# Editing a nanobody against a Desulfovibrio ferrophilus helix-turn-helix protein

The starting design is a nanobody (VHH) that has no reliably predicted position on its target, a putative transcription regulator with a helix-turn-helix domain from Desulfovibrio ferrophilus. All structures and binding effects here come from computation, not experiment.

Target sequence, possibly one domain of the protein: MEKIIVNLCESLHLQKPNRQARLKAWMVTYGLESRELARAAGVSPQMMSMIISGRRAPRERIERLVQAGVPRELLPDPREGKRSSSSSIA

Starting design: QVQLVESGGGLVQAGGSLRLSCAASGFYIGFNSMYWYRQAPGKEREWVAAISNKGTSTRYADSVKGRFTISRDNAKNTVYLQMNSLKPEDTAVYYCNVNIPRSLSYSENYWGQGTQVTVSA

Modelled complex:
Amino acid sequence: MEKIIVNLCESLHLQKPNRQARLKAWMVTYGLESRELARAAGVSPQMMSMIISGRRAPRERIERLVQAGVPRELLPDPREGKRSSSSSIA
Amino acid sequence: QVQLVESGGGLVQAGGSLRLSCAASGFYIGFNSMYWYRQAPGKEREWVAAISNKGTSTRYADSVKGRFTISRDNAKNTVYLQMNSLKPEDTAVYYCNVNIPRSLSYSENYWGQGTQVTVSA
């Protein structure tokens, strides 16, 4: 019984919203739209949509967003984009 | 390379007015609350005013309420402090300030170099 209770608490903790959902919630909290982030990063609306979803993580653009005031942990990690780099070599 | 550059300070007689500007670069002010602080000679820096990222909420220190107005123009990346009914006690270096979150648990404070306001009796 005690072990099951601990597992339920850990399960509830592990059910936190993913990065994209947390970024969108942060944007709603501060009344920000994707076009404002796109302007800050100097990217098209289409590229910003890809960054928000995590399909693209261009290092320079991510750093511009952090510089502008988007918390780093809410943005895709450019270092985790290595799978795309590995694929493009092949 | 976040930069904040204040301007608009000067010498003014008591009862007069000044408008300070804070030009920001290296970040977009529309993401952050912006602040004015001041520091009189021999005193600690004190908070003066705050404005939310969209400009919909403003707050003031009791000593300046009704006399000072903070505003922002996000398109110009600039924050303003309109100072009316100035008193000699308002004599200080005025600083623009921003807190930029770098993570959900950590933020960095950035300060301008300040602009001198001197109010003569």
């Amino acid at each position: 019984m005690e072990k099951i209770i601990v597992n339920l608490c850990e399960s509830l903790h592990l059910q936190k919203p993913n990065r994209q959902a947390r970024l969108k919630a942060w944007m709603v909290t501060y009344g920000l739209e994707s076009r404002e982030l796109a302007r800050a990063a100097g990217v098209s609306p289409q590229m910003m949509s890809m960054i928000i979803s995590g399909r693209r993580a261009p290092r320079e653009r991510i750093e511009r967003l952090v510089q502008a005031g988007v918390p780093r942990e809410l943005l895709p990690d450019p270092r985790e984009g290595k799978r795309s780099s590995s694929s493009s070599i092949a | 390379q976040v930069q904040l550059v204040e301007s608009g300070g000067g010498l003014v007689q008591a009862g007069g007015s000044l408008r300070l500007s804070c030009a920001a670069s290296g970040f977009y002010i529309g993401f952050n609350s912006m602040y004015w602080y001041r520091q009189a000679p021999g005193k600690e820096r004190e908070w003066v005013a705050a404005i939310s990222n969209k400009g919909t909420s403003t707050r003031y220190a009791d000593s300046v309420k009704g006399r000072f107005t903070i505003s922002r123009d996000n398109a110009k990346n600039t924050v303003y402090l309109q100072m009316n009914s100035l008193k000699p006690e308002d004599t200080a270096v005025y600083y623009c300030n921003v807190n930029i979150p770098r993570s959900l648990s950590y933020s960095e404070n950035y300060w301008g170099q300040g602009t001198q306001v001197t109010v003569s009796a």

Residues are numbered sequentially along each chain, not by an antibody scheme. Each round edits the binder and compares the result with the working design, the best one so far.

## Round 1: F31->R

This edit replaces an aromatic ring in CDR1 with a positive side chain. Without a settled pose, F31 has no known partners. When you put F31->R into the binder, predicted affinity falls, and the edit is dropped. The pose stays uncertain, though losing a hydrophobic surface is a plausible cost.

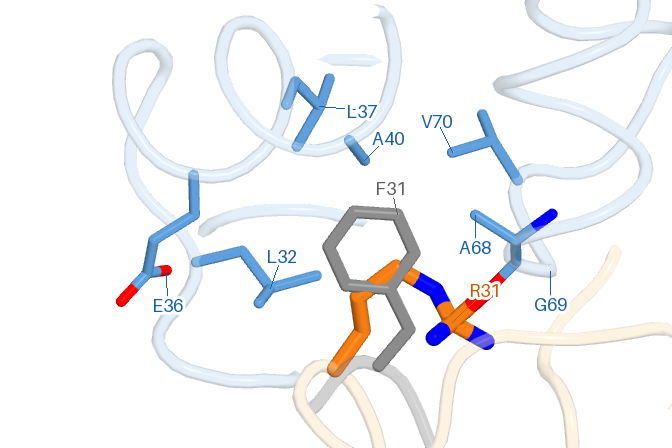
F31->R near target L32, L37 and V70, with the old side chain gray, the new one orange and target residues blue. These views use one predicted model apiece and draw its polar contacts as dashes; the text goes by what most predictions agree on, which may be fewer bonds.

## Round 2: S103->D

S103 in CDR3, also without known partners, becomes acidic. Under this variant, the modelled interaction is disfavoured, so serine stays. No dependable pose emerges to explain why.

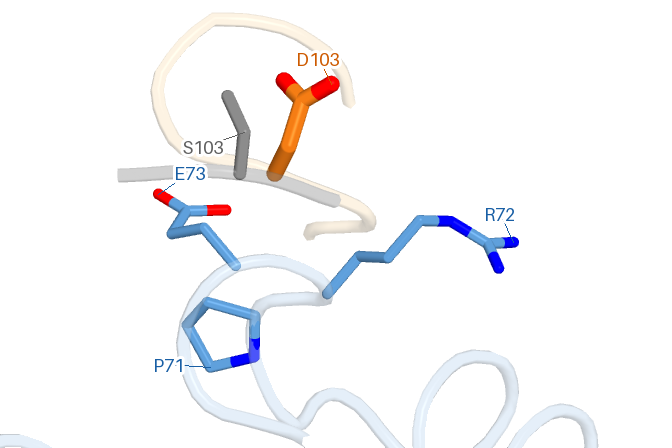
S103->D near target P71, R72 and E73.

## Round 3: F27->W

F27 in CDR1, whose contacts are likewise undefined, receives a larger ring. The model expects binding to hold about level. The binder still finds no definite position, and the edit is not kept.

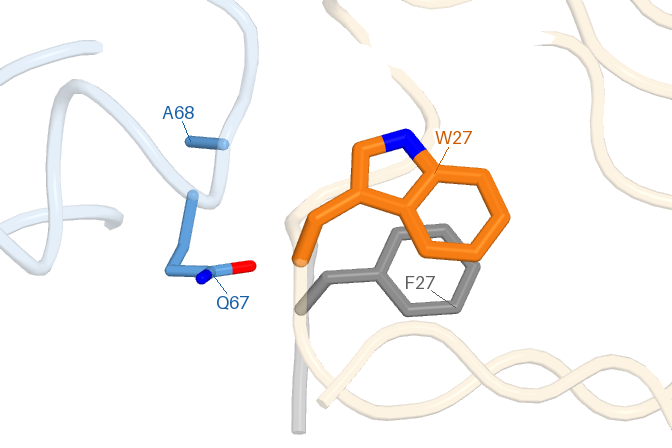
F27->W near target Q67 and A68.

## Round 4: Y28->F/F31->D

In CDR1, Y28 loses its hydroxyl and F31 becomes acidic; neither has assigned contacts. With these edits, predicted affinity falls, and both are discarded. The pose remains unresolved and the two effects cannot be separated, although both variants with a charge at position 31 have now fared worse.

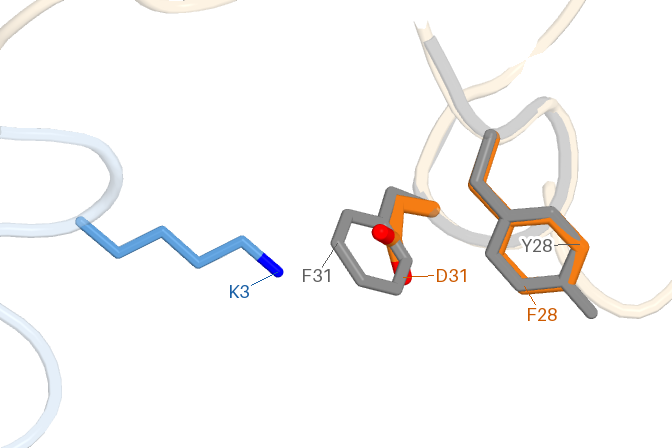
Y28->F/F31->D with target K3, the old binder superimposed on the new pose.

## Round 5: K54->H

K54 in CDR2, with no established partner, becomes a shorter, mostly neutral histidine. Interaction with the target is predicted to be disfavoured, and lysine stays. Its charge or reach may matter, but the pose is too uncertain to tell.

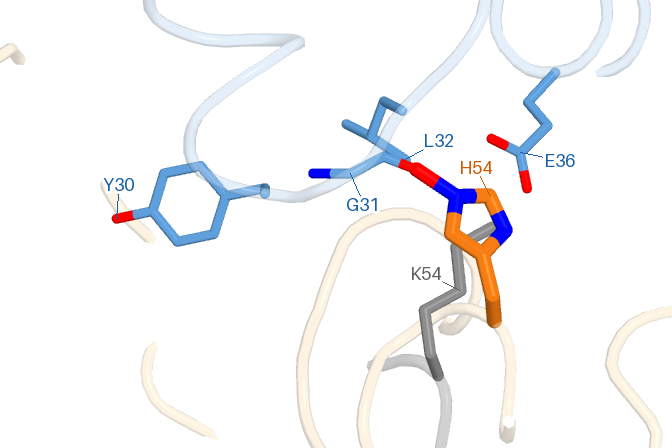
K54->H near target Y30, G31, L32 and E36.

## Round 6: G30->L/N53->I

G30 in CDR1 and N53 in CDR2, neither with defined contacts, both become branched and hydrophobic. The model expects binding to rise sharply, and this variant becomes the working design.

The binder now has a well-defined pose. Its L30 rests against target L32 and E36, while its I53 lies against target W26, Y30 and L32. The new side chains probably bury a shared hydrophobic patch around L32, which glycine and asparagine are poorly suited to cover. Because they arrive together, neither can take the credit alone.

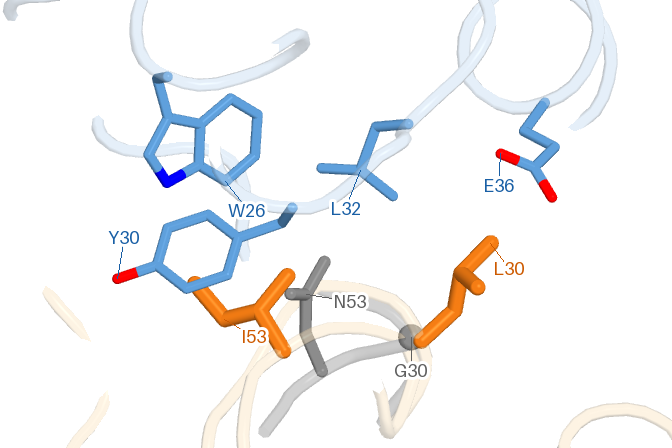
G30->L/N53->I with target W26, Y30, L32 and E36, the old binder superimposed on the new pose.

## Round 7: K54->R/L104->R

Both positions become arginine. Binder K54 lies along target G31 and L32, hydrogen-bonds to the G31 backbone and forms a salt bridge with E36. Binder L104, in CDR3, leans on target E73.

When you put this pair into the binder, predicted affinity falls steeply, and both edits are rejected. The defined pose is lost, even though both positions had acidic neighbours. Arginine's broad tip may fit poorly where lysine sat, or leucine's packing may be missed; either edit could be responsible.

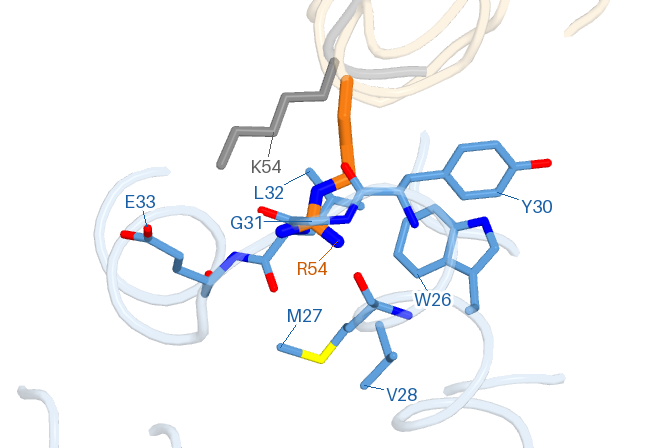
K54->R with target Y30, G31, L32 and E33, the variant superimposed on the earlier design's pose.

## Round 8: L30->R

Binder L30, which covers target L32 and E36, becomes positively charged. Under this variant, the computed interaction is strongly disfavoured, so leucine stays. The binder no longer settles in one place. Pairing with E36 might seem attractive, but this position probably needs nonpolar packing more than an opposite charge.

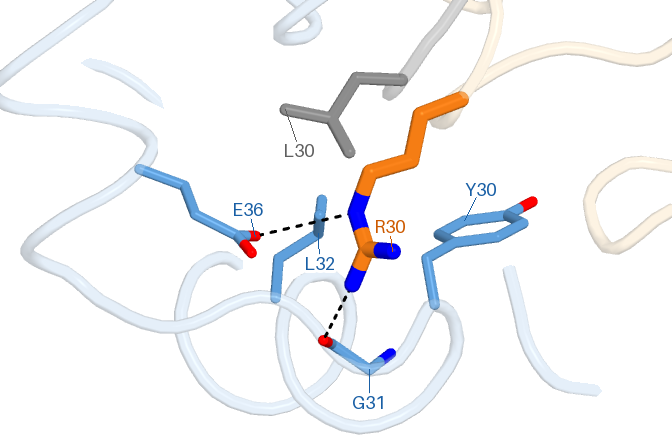
L30->R near target Y30, G31, L32 and E36.

## Round 9: F27->A

Binder F27, which only grazes target Q67 and A68, is cut back to a methyl group. The model expects binding to fall sharply, and the edit is dropped. The pose becomes uncertain too. Such light contacts do not explain so large a loss; the ring may instead support the shape of CDR1.

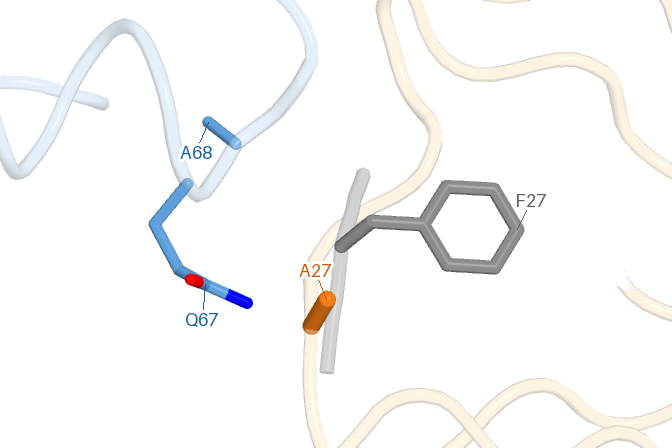
F27->A with target Q67 and A68, the variant superimposed on the earlier design's pose.

## Round 10: P101->M

P101 in CDR3, in light contact with target P71, becomes a flexible methionine. With this edit, predicted affinity rises, and M101 joins the working design.

Methionine itself only brushes target G69, V70 and P71. Elsewhere, binder N32 gains a hydrogen bond to the backbone of target A68, and binder R102 now lies against target Q67 and hydrogen-bonds to its backbone. Removing proline's constraint may let the loops settle more closely.

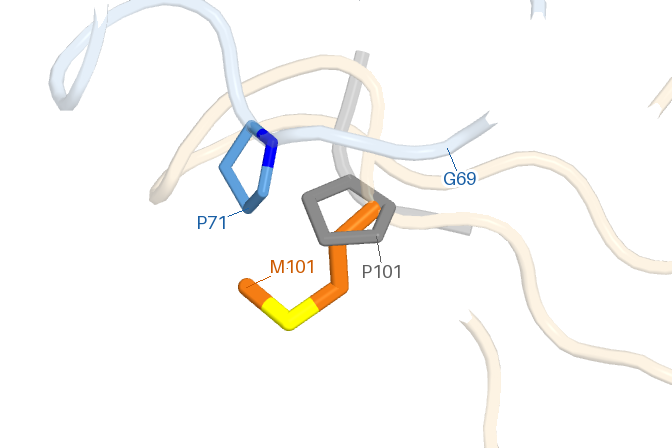
P101->M near target G69 and P71.

## Round 11: I100->V

I100 in CDR3, which just reaches target G69, is shortened by one carbon. The modelled interaction is disfavoured, and isoleucine stays. Valine keeps the faint G69 contact. Binder L104 gains packing with target E2 and P71, while binder R102 loses its packing with Q67. CDR3 seems to shift, but these mixed changes give no clear cause.

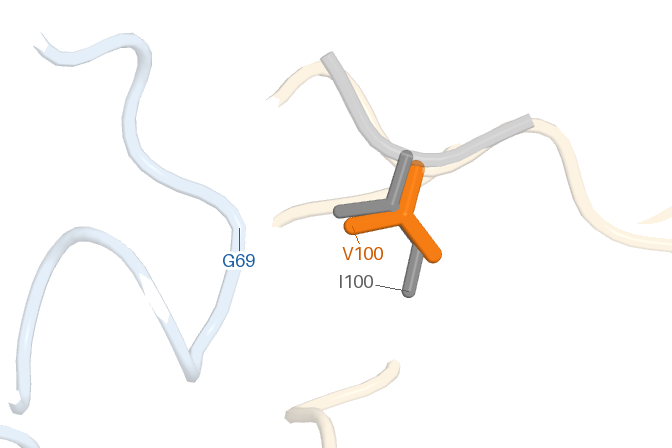
I100->V near target G69.

## Round 12: Y28->W

Binder Y28, which sits against target A40 and A68 and shares a backbone hydrogen bond with A68, becomes tryptophan. The model expects binding to rise, and W28 is carried forward.

Tryptophan keeps those contacts and also reaches target R39. Its broader ring probably covers more of the helix surface, where small alanines leave room. The gain comes despite binder R102 losing its packing with Q67, which suggests that contact is dispensable.

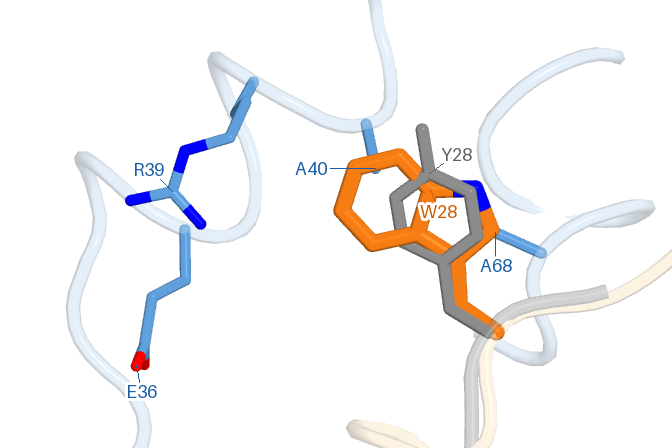
Y28->W near target E36, R39, A40 and A68.

## Round 13: I53->L

Binder I53, nestled against target W26, Y30 and L32, is exchanged for its isomer. When you put leucine here, predicted affinity falls, so isoleucine stays. Leucine still meets W26 and Y30 but loses L32. With size unchanged, the likely cause is shape: isoleucine branches closer to the backbone.

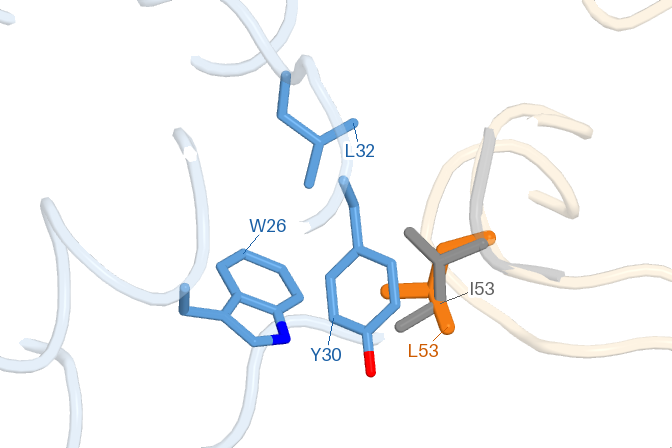
I53->L near target W26, Y30 and L32.

## Round 14: F27->V

Binder F27, at the fringe of target Q67 and A68, becomes valine. Under this variant, the predicted interaction is disfavoured, and phenylalanine stays. Valine makes the same marginal contacts, so they do not explain the loss. A need for bulk within CDR1 would fit all the substitutions here: tryptophan is neutral in the starting design, valine is worse and alanine much worse.

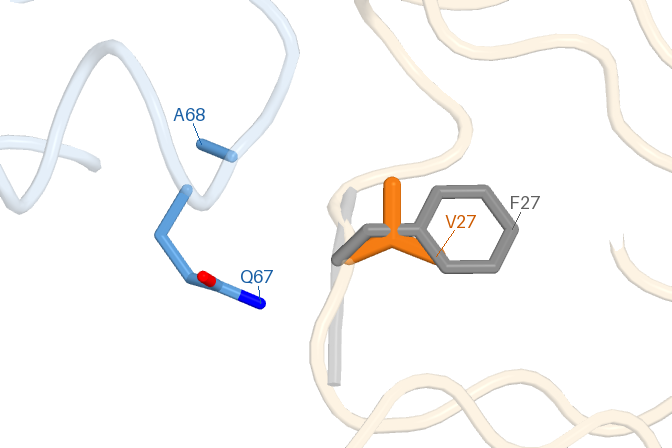
F27->V near target Q67 and A68.

## Round 15: S33->E/S107->A

S33 in CDR1 becomes acidic, and S107 in CDR3 loses its hydroxyl. Neither serine touches the target consistently. The model expects binding to hold, and the working design is unchanged. The new residues make no lasting contact either, which probably explains the lack of effect.

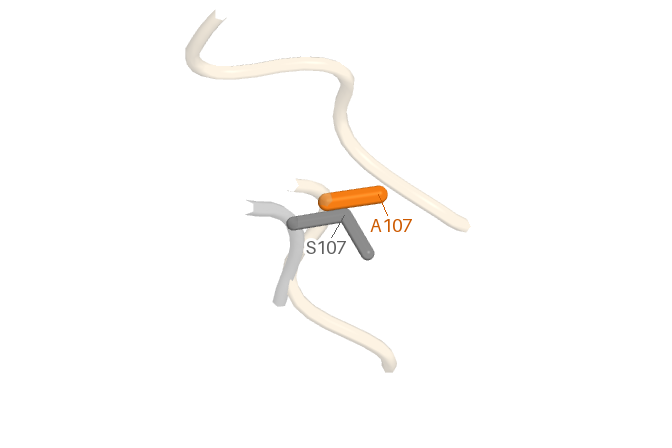
S107->A, with no target residue close enough to be drawn.

## Round 16: S103->Q

Binder S103, which skims target R72 and E73, becomes a longer neutral residue. With this edit, predicted affinity stays about the same, so serine is retained. Glutamine rests against E73, but this added contact apparently contributes little.

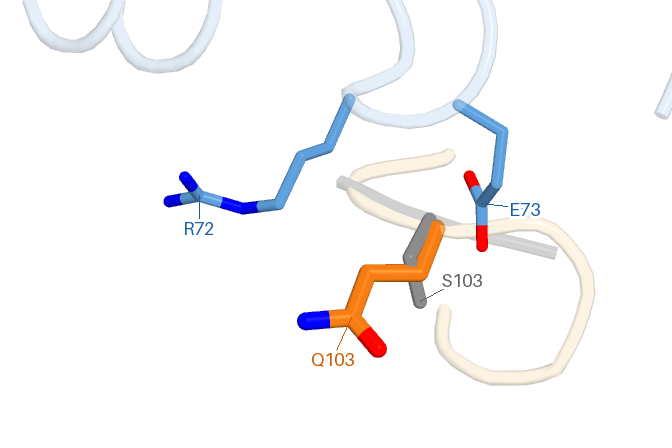
S103->Q near target R72 and E73.

## The final design

The best design carries Y28->W/G30->L/N53->I/P101->M. It has a confidently modelled interface and is predicted to bind far better than the start.

Final sequence: QVQLVESGGGLVQAGGSLRLSCAASGFWILFNSMYWYRQAPGKEREWVAAISIKGTSTRYADSVKGRFTISRDNAKNTVYLQMNSLKPEDTAVYYCNVNIMRSLSYSENYWGQGTQVTVSA

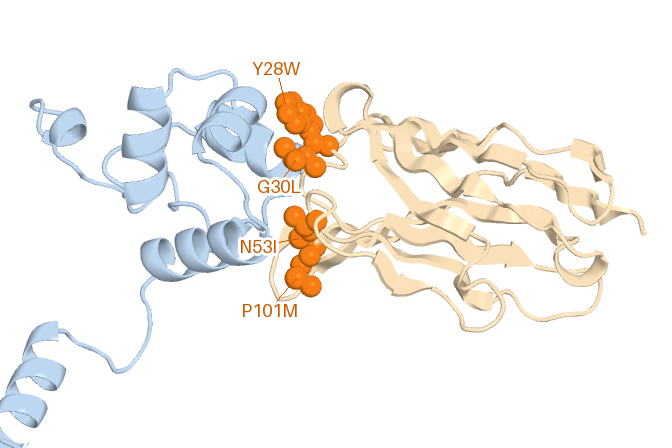
The whole final complex, with the target pale blue, the binder pale orange and side chains that differ from the start as orange spheres.

## What this target wants from a binder

The predictions favour hydrophobic coverage of the target's helices and connecting loops. Binder L30 and I53 share target L32, with I53 also meeting W26 and Y30. Binder F31 contacts target W26, L32, L37, A40, A68, G69 and V70, a largely nonpolar surface suited to its ring. At binder position 28, tryptophan is preferred to tyrosine against target R39, A40 and A68.

Polar contacts complete the modelled interface. Binder K54 pairs with target E36 and bonds to the G31 backbone. Binder G26, W28, N32 and R102 make hydrogen bonds along target V66 to A68, mostly to its backbone. Binder R102 and L104 also bond to target R72 and E73, respectively.

The predictions also favour a large aromatic at binder position 27, isoleucine over valine at 100 and methionine over proline at 101, although all barely contact the target. They argue against arginine at 30 or 31, leucine at 53, histidine at 54, aspartate at 103, and paired arginines at 54 and 104.